# Mutational analysis of a nanobody modelled against a TUDOR domain protein

The starting design was a nanobody (VHH) modelled against strands and loops of a hypervirulence associated protein TUDOR domain-containing protein from Burkholderiaceae. Structures and binding effects alike were computed rather than measured, with a model scoring each interface.

Target sequence: MSHRLKTGDRVTWNTPQGMTTGTVVRRIIRDTELDGHTVAASKDDPYYEVESEKSGQHTVQPADGLEKVHKH

Starting nanobody: EVQLVESGGGLVQAGGSLRLSCAASGFTFSDYAVYWYRQAPGKEREWVAAINDAGITEYADSVKGRFTISRDNSKNTVYLQMNSLKPEDTAVYYCNVAVYRGGIVSKMYWGQGTQVTVSS

This is the structural model for those sequences.
């Protein structure tokens, strides 16, 4: 079961160098231009801007590319 | 056009082995990590193993020591060697790649999956 992610949620996602961990910065539900690339998002196909814990870099991930981290 | 095709699943008795393949096309395969996931009926999809662009591997604890992921970039193929199989390994196995545009926006690509059934 996936739940709608919220700002601050701790998540993992896949990169070419391996899985990485970070936090959700914002939810994107409308077409948005980021660094010259169009993110074709909607309420039914949301994307999330995420910030890497280690590097502080931001990327944009589709909802099916994120997995919420559950601490003990 | 990005495509991933899994093969090599089947029925095997507990303690047996299978080798899965994930053949890729439509992108520069060697630049990306490839991930194996599995999903058993009624359960959430779980990560199994990964091999990154440099050939560095990672495994879920439940399969460590039994499964080996490898890649052959000349064939655009990743393999999952599954040894000492247990009934709890029964699942549909999927390969996955996250492809990035400009290094910023990812798109997830999934294969159709291959069924692995381990009987006792």
């Amino acid at each position: 079961m996936s739940h709608r992610l919220k700002t601050g949620d701790r998540v993992t996602w896949n990169t070419p160098q391996g899985m990485t961990t970070g936090t959700v910065v914002r939810r994107i539900i409308r077409d948005t231009e980021l660094d010259g690339h169009t993110v074709a998002a909607s309420k039914d196909d949301p994307y999330y801007e995420v910030e890497s814990e280690k590097s502080g870099q931001h990327t944009v991930q589709p909802a099916d590319g994120l997995e919420k981290v559950h601490k003990h | 056009e990005v495509q991933l095709v899994e093969s090599g699943g089947g029925l095997v008795q507990a303690g047996g082995s299978l080798r899965l393949s994930c053949a890729a096309s439509g992108f520069t395969f060697s630049d990306y990590a490839v991930y194996w996931y599995r999903q058993a009926p009624g359960k959430e999809r779980e990560w199994v193993a990964a091999i990154n662009d440099a050939g560095i591997t990672e495994y879920a604890d439940s399969v460590k020591g039994r499964f080996t992921i490898s890649r052959d970039n000349s064939k655009n193929t990743v393999y999952l060697q599954m040894n000492s199989l247990k009934p709890e390994d029964t699942a549909v196995y999927y390969c996955n790649v996250a492809v990035y545009r400009g290094g910023i926006v990812s798109k997830m690509y999934w294969g159709q999956g291959t069924q692995v059934t381990v009987s006792s």

Residues are numbered sequentially along each chain, not by an antibody scheme. The nanobody surrounded the target's N14–M19 segment, which turns at P16 and Q17. Binder Y32, A33 and D53 met target P16, binder N52 hydrogen-bonded to the backbone of target Q17, and binder Y35 lay against target N14, G18 and M19. Binder Y37 and N96 hydrogen-bonded to target N14, while framework W47 rested on target M19.

CDR3 extended over a neighbouring surface. Its Y100 bridged the turn and target T59 and Q61, its I104 and S106 paired with the backbone of target V60, and its V105 and M108 lay against target V39 and D64–G65, respectively.

## Step 1: Y100H/S106A

Y100H/S106A was inferior to the starting design by the score. Both CDR3 side chains had hydrogen-bonded to target Q61, and the tyrosine had also covered target T15, P16 and T59. The variant could not be placed reliably, so its contacts were unknown. The shorter histidine may have failed to span this site, although the two mutations were not separated.

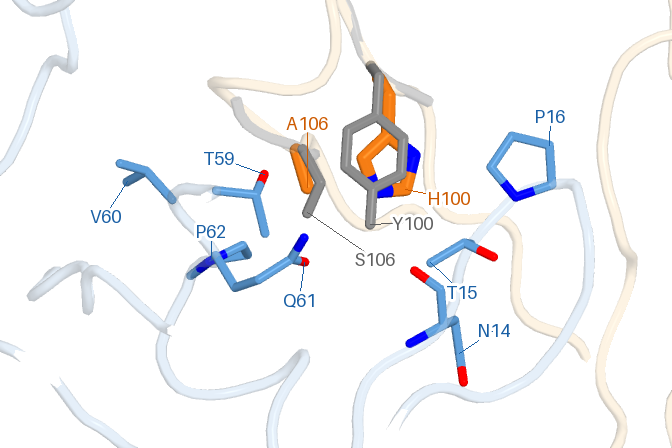
Y100H/S106A is shown near target N14–P16 and T59–P62, with old side chains gray, new ones orange and target residues blue. Throughout, dashed lines are the polar contacts of just the one model drawn; the discussion ignores those that don't recur across predictions.

## Step 2: Y35F/R101A

Y35F/R101A scored about level with the starting design, which remained the current lead. In CDR1, F35 kept the ring contacts with target N14, G18 and M19 but lacked the hydroxyl that had bonded to the target backbone. In CDR3, A101 gave up only a marginal contact with target H37. Unless the mutations offset each other, the ring at position 35 mattered more than its hydroxyl.

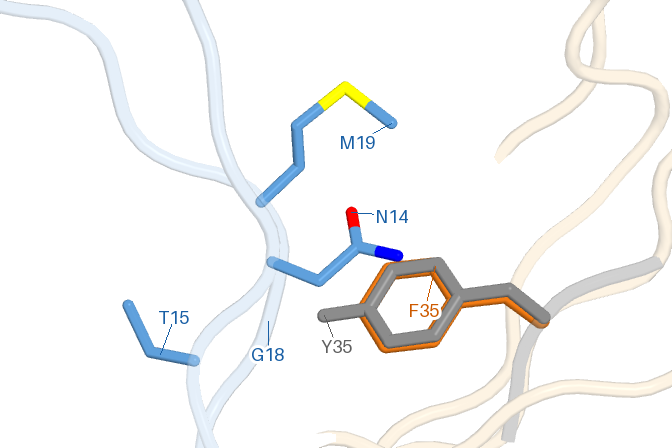
Y35F is shown beside target N14, T15, G18 and M19.

## Step 3: Y32M/R101K/S106A

By the score, Y32M/R101K/S106A was far superior, and it became the current lead. Binder A106 kept the backbone pairing with target V60 and rested against target Q61 instead of hydrogen-bonding to it. Binder M32 lost the tyrosine's contact with target P16, and binder K101, like the arginine, only grazed target H37. Elsewhere, binder W110 gained a hydrogen bond to target D64. A methyl group may suit the close approach to the target strand, but no single mutation could be credited.

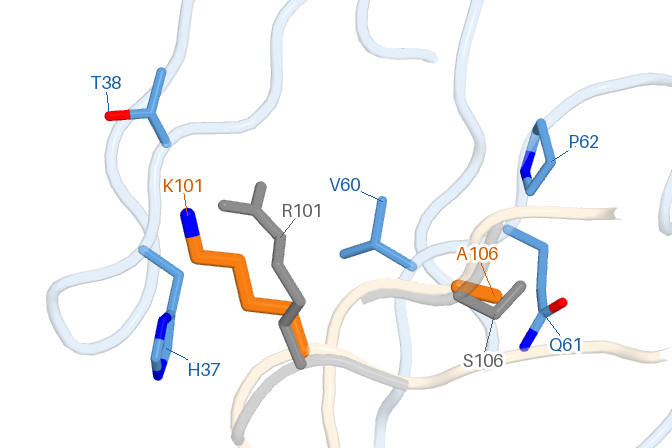
S106A and R101K appear with target H37, T38 and V60–P62.

## Step 4: Y100W

Y100W proved far inferior to the current lead by the score. Tryptophan still touched target P16 and T59 but lost the hydrogen bonds to target Q61 and the N14 backbone. Nearby CDR3 residues formed new backbone bonds with target V60, while binder Y35 lost contact with target G18 and M19. The bulkier indole, lacking a hydroxyl, apparently shifted the wider interface.

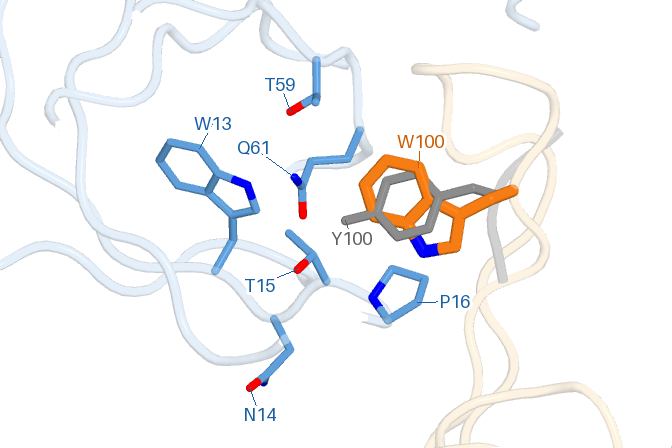
Y100W is drawn among target W13–P16, T59 and Q61.

## Step 5: M108T

M108T left the score essentially unchanged and was not retained. The CDR3 methionine had lain across target P62, D64 and G65, which the shorter threonine scarcely reached, and the bond from binder W110 to target D64 disappeared. This edge of the interface therefore seemed to add little to predicted binding.

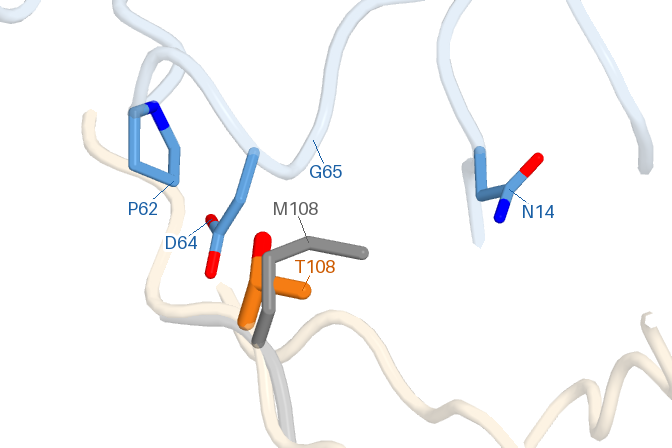
M108T is shown with target N14, P62, D64 and G65.

## Step 6: Y35T/A98L/A106M

The score rated Y35T/A98L/A106M far inferior. No dependable pose was obtained. Threonine removed the ring that had covered target N14, G18 and M19, while the other mutations enlarged CDR3 alanines lying directly against target N14 and Q61. Lost packing, crowding or both could have been responsible.

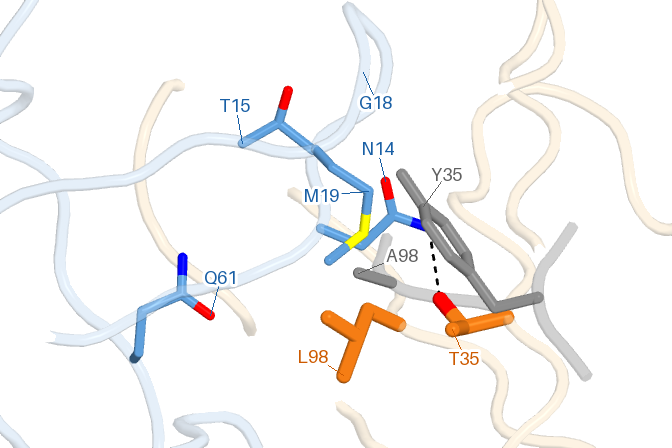
Y35T and A98L appear beside target N14, T15, G18, M19 and Q61.

## Step 7: Y35N/N52D

Y35N/N52D was far inferior by the score. Binder N35 hydrogen-bonded to target N14 but replaced none of the tyrosine's packing. In CDR2, D52 lost the bond to the backbone of target Q17, and neighbouring D53 lost its backbone bond to target P16. Aspartate lacks the donor group of asparagine, so both mutations plausibly loosened the modelled hold on the turn.

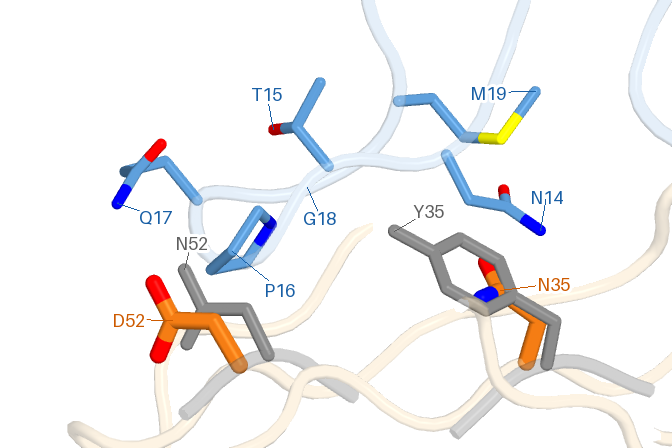
Y35N/N52D is shown along target N14–M19.

## Step 8: A33V/Y100N/I104K

A33V/Y100N/I104K gave a far inferior score. Its placement was too uncertain to assign contacts. Valine added bulk where binder A33 had met target P16, asparagine removed the bridging ring at position 100, and lysine replaced an isoleucine lying against target D35. Any attraction between that lysine and the aspartate was evidently insufficient to rescue the combination.

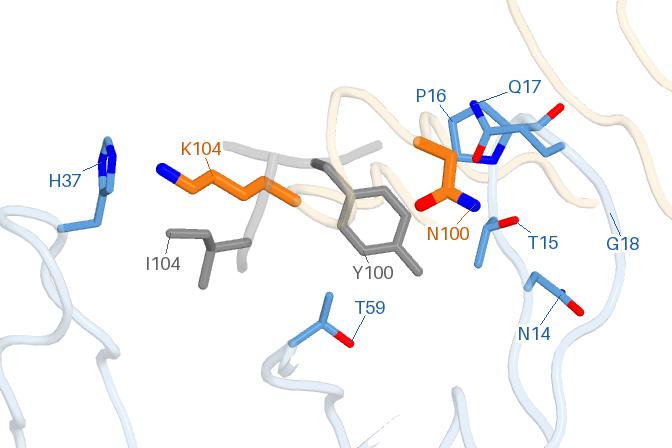
Y100N and I104K are shown with the variant laid onto the earlier design's pose, near target N14–G18, H37 and T59.

## Step 9: Y35N/D53S

With Y35N/D53S, the design was far inferior by the score. The model did not settle on a trustworthy complex. Binder D53 had touched target P16 and bonded to it through backbone atoms, which serine also has. Loss of the Y35 ring from target N14, G18 and M19 was thus the likelier cause.

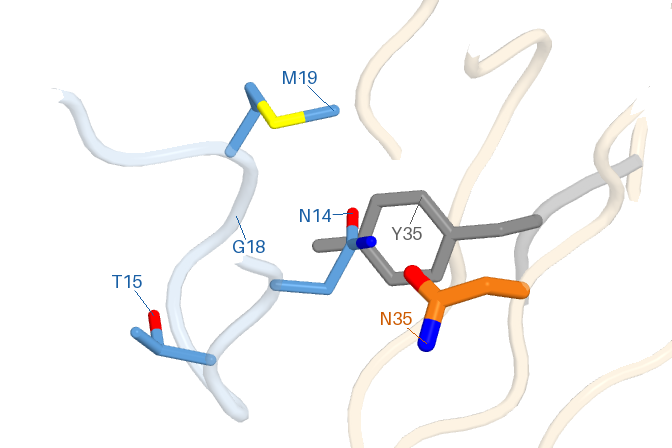
Y35N is drawn with target N14, T15, G18 and M19.

## Step 10: Y35L/E58I/A106D

Y35L/E58I/A106D ranked far inferior to the current lead. Its contacts could not be read with confidence. Leucine is hydrophobic but lacks the flat face of binder Y35, and aspartate introduced a charge where binder A106 had fitted against target Q61. Either seemed a likelier cause than replacing CDR2 E58, which had only brushed target M19.

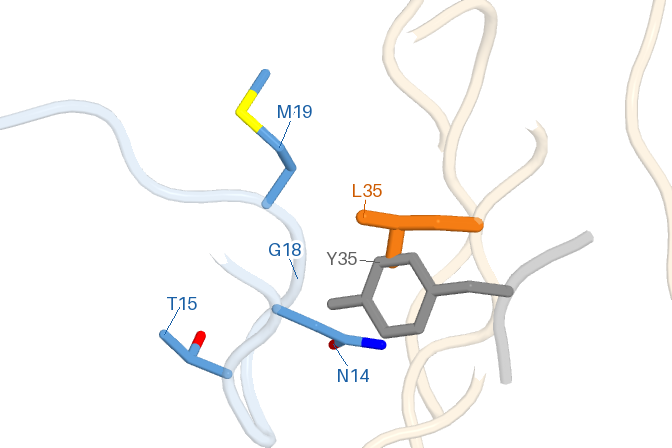
Y35L appears next to target N14, T15, G18 and M19.

## Step 11: Y100V/I104Y

By the score, Y100V/I104Y was far inferior. Binder Y104 kept the backbone bond to target V60 and spread over target L34 and H58–V60. However, binder V100 reached only target P16, without the tyrosine's hydrogen bonds, and binder N52 lost its hold on target Q17. The added aromatic surface apparently could not replace the bridge made by Y100.

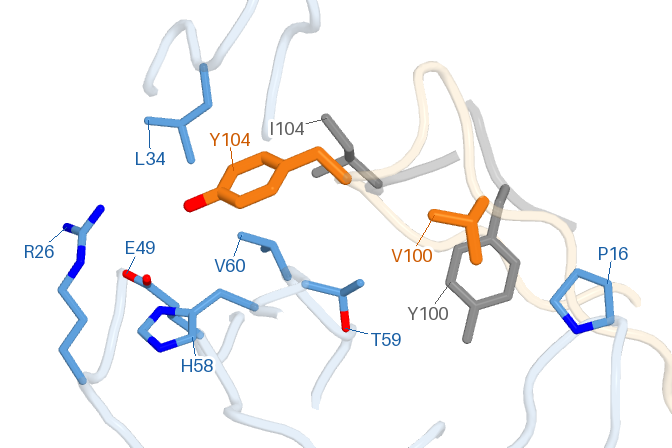
I104Y and Y100V are shown with target P16, L34 and H58–V60.

## Step 12: D53S

D53S was comparable to the current lead by the score and was not carried forward. The CDR2 serine made only slight contact with target P16, losing the aspartate's packing and backbone bond. Those contacts appeared dispensable, which supported Y35N as the main cause of the decline in step 9.

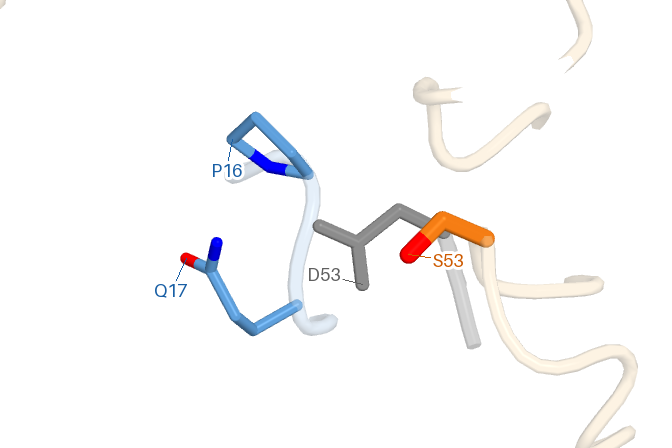
D53S is drawn beside target P16 and Q17.

## Step 13: A106Y

A106Y was far inferior by the score. No reliable arrangement of the two chains emerged. Binder A106 had sat against target Q61 with its backbone bonded to target V60, and a tyrosine probably could not fit without breaking that pairing. The same limit on size may have affected methionine and aspartate in steps 6 and 10.

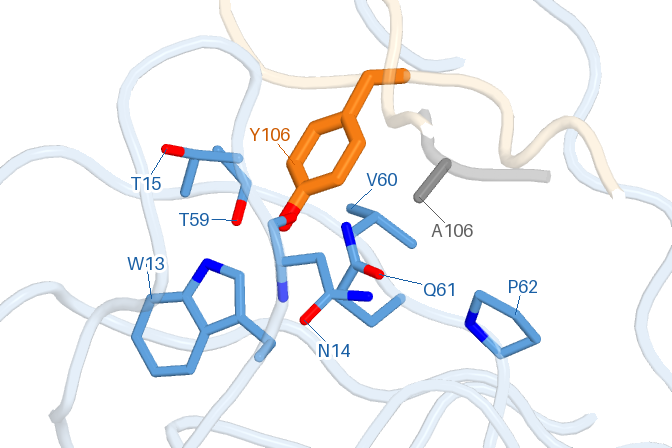
A106Y is shown among target W13–T15 and T59–P62.

## Step 14: V105I

V105I was superior by the score and joined the step 3 mutations in the current lead. The CDR3 valine had rested on target V39, whereas isoleucine reached target H37 as well. Binder K101 also gained a hydrogen bond to the backbone of target T38. The extra carbon probably filled this largely nonpolar patch better while preserving valine's β-branched shape.

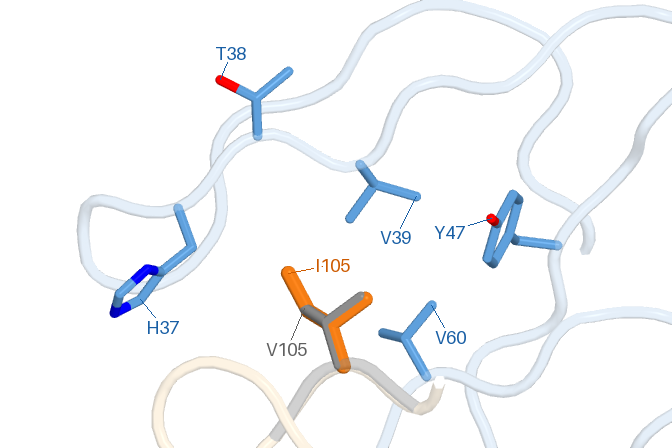
V105I appears with target H37–V39, Y47 and V60.

## Step 15: I105G

I105G produced a score far inferior to that of the current lead. The variant had no well-defined pose. Glycine removed the side chain that had covered target H37 and V39, and its flexibility may also have unsettled the adjacent backbone pairing with target V60.

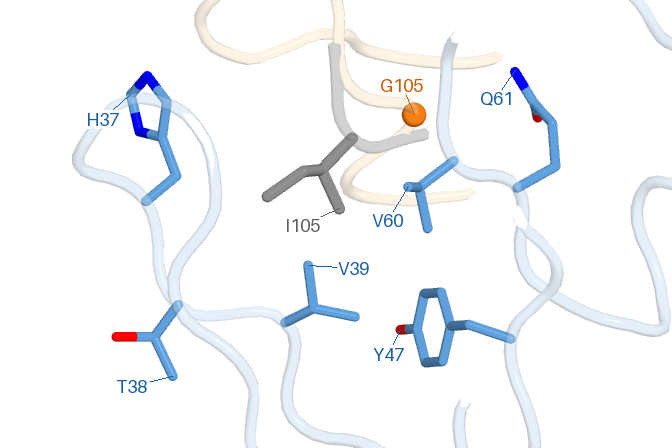
I105G is shown near target H37–V39, Y47, V60 and Q61.

## Step 16: D53S/I105L

The score placed D53S/I105L far below the current lead. Whether the earlier contacts with target P16, H37 and V39 survived was unclear, because the pose was unreliable. Since D53S alone had been neutral in the previous lead, leucine was the likelier cause. It matches isoleucine in size but branches one carbon farther out, suggesting that shape mattered here as well as hydrophobicity.

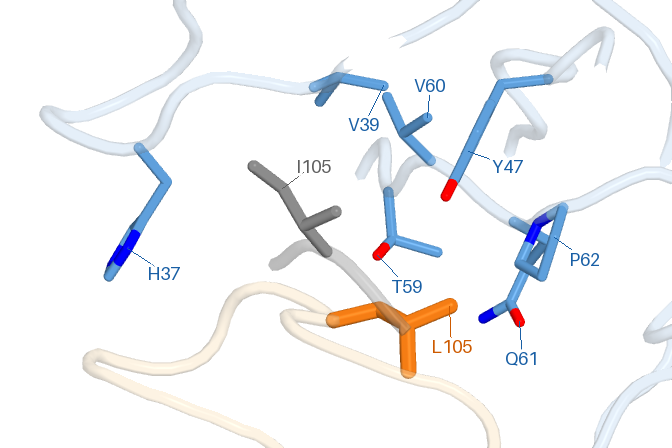
I105L is drawn with target H37, V39, Y47 and T59–P62.

## Step 17: N96Q/K101R

N96Q/K101R proved superior by the score and became the current lead. At the base of CDR3, the longer Q96 kept the hydrogen bond to target N14. Binder R101, restoring the original residue, kept the bond to the backbone of target T38 but no longer lay against target H37. Binder Y100 gained contact with target T15, and framework R45 lost a bond to the backbone of target D64. These small shifts did not clearly explain the gain, and neither mutation was tested alone.

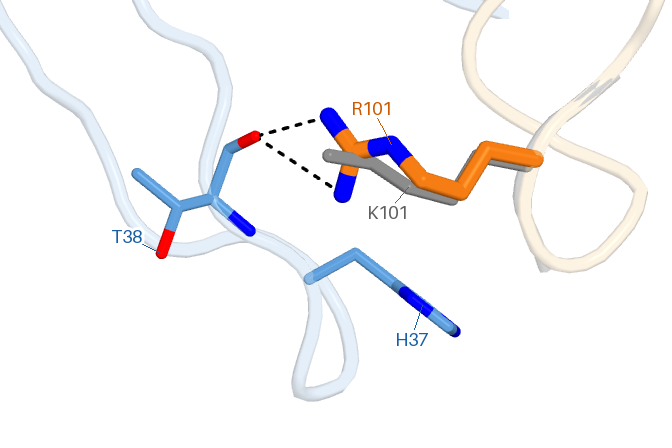
K101R is shown beside target H37 and T38.

## Final design and preferences of the target

The best design was Y32M/N96Q/V105I/S106A. It was far superior to the starting design by the score, and its interface was predicted with confidence.

Final nanobody: EVQLVESGGGLVQAGGSLRLSCAASGFTFSDMAVYWYRQAPGKEREWVAAINDAGITEYADSVKGRFTISRDNSKNTVYLQMNSLKPEDTAVYYCQVAVYRGGIIAKMYWGQGTQVTVSS

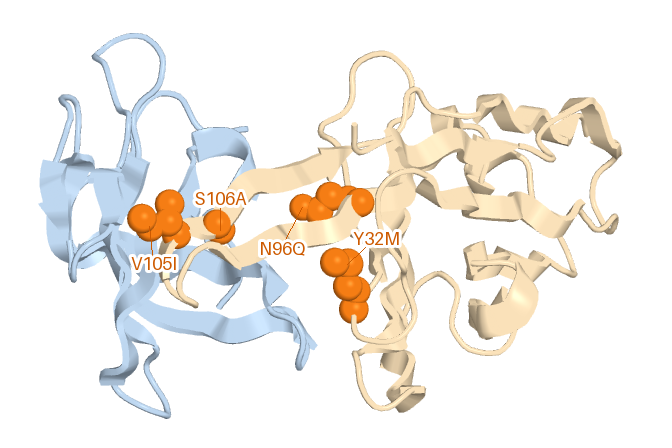
The whole final complex is shown with the target pale blue, the binder pale orange and side chains that differ from the start as orange spheres.

The predictions favor a binder that holds the target's N14–M19 turn with two aromatic residues while pairing its CDR3 backbone with target V60. At binder position 100 they favor tyrosine, which links the turn to target T59 and Q61. Every variant replacing it was inferior, although only tryptophan was tested alone. At binder position 35 they favor an aromatic ring, with the hydroxyl apparently optional.

Along the paired stretch of CDR3, the predictions favor a β-branched hydrophobic residue at 105, preferably isoleucine against target H37 and V39, and a small residue such as alanine at 106. Amides at binder positions 52 and 96, facing target Q17 and N14, are consistent with the best results, though neither was changed alone. Binder positions 32, 53, 101 and 108 appeared more tolerant. The changes to avoid, as predicted, are nonaromatic residues at 35, replacement of Y100, glycine and probably leucine at 105, and bulk or possibly charge at 106.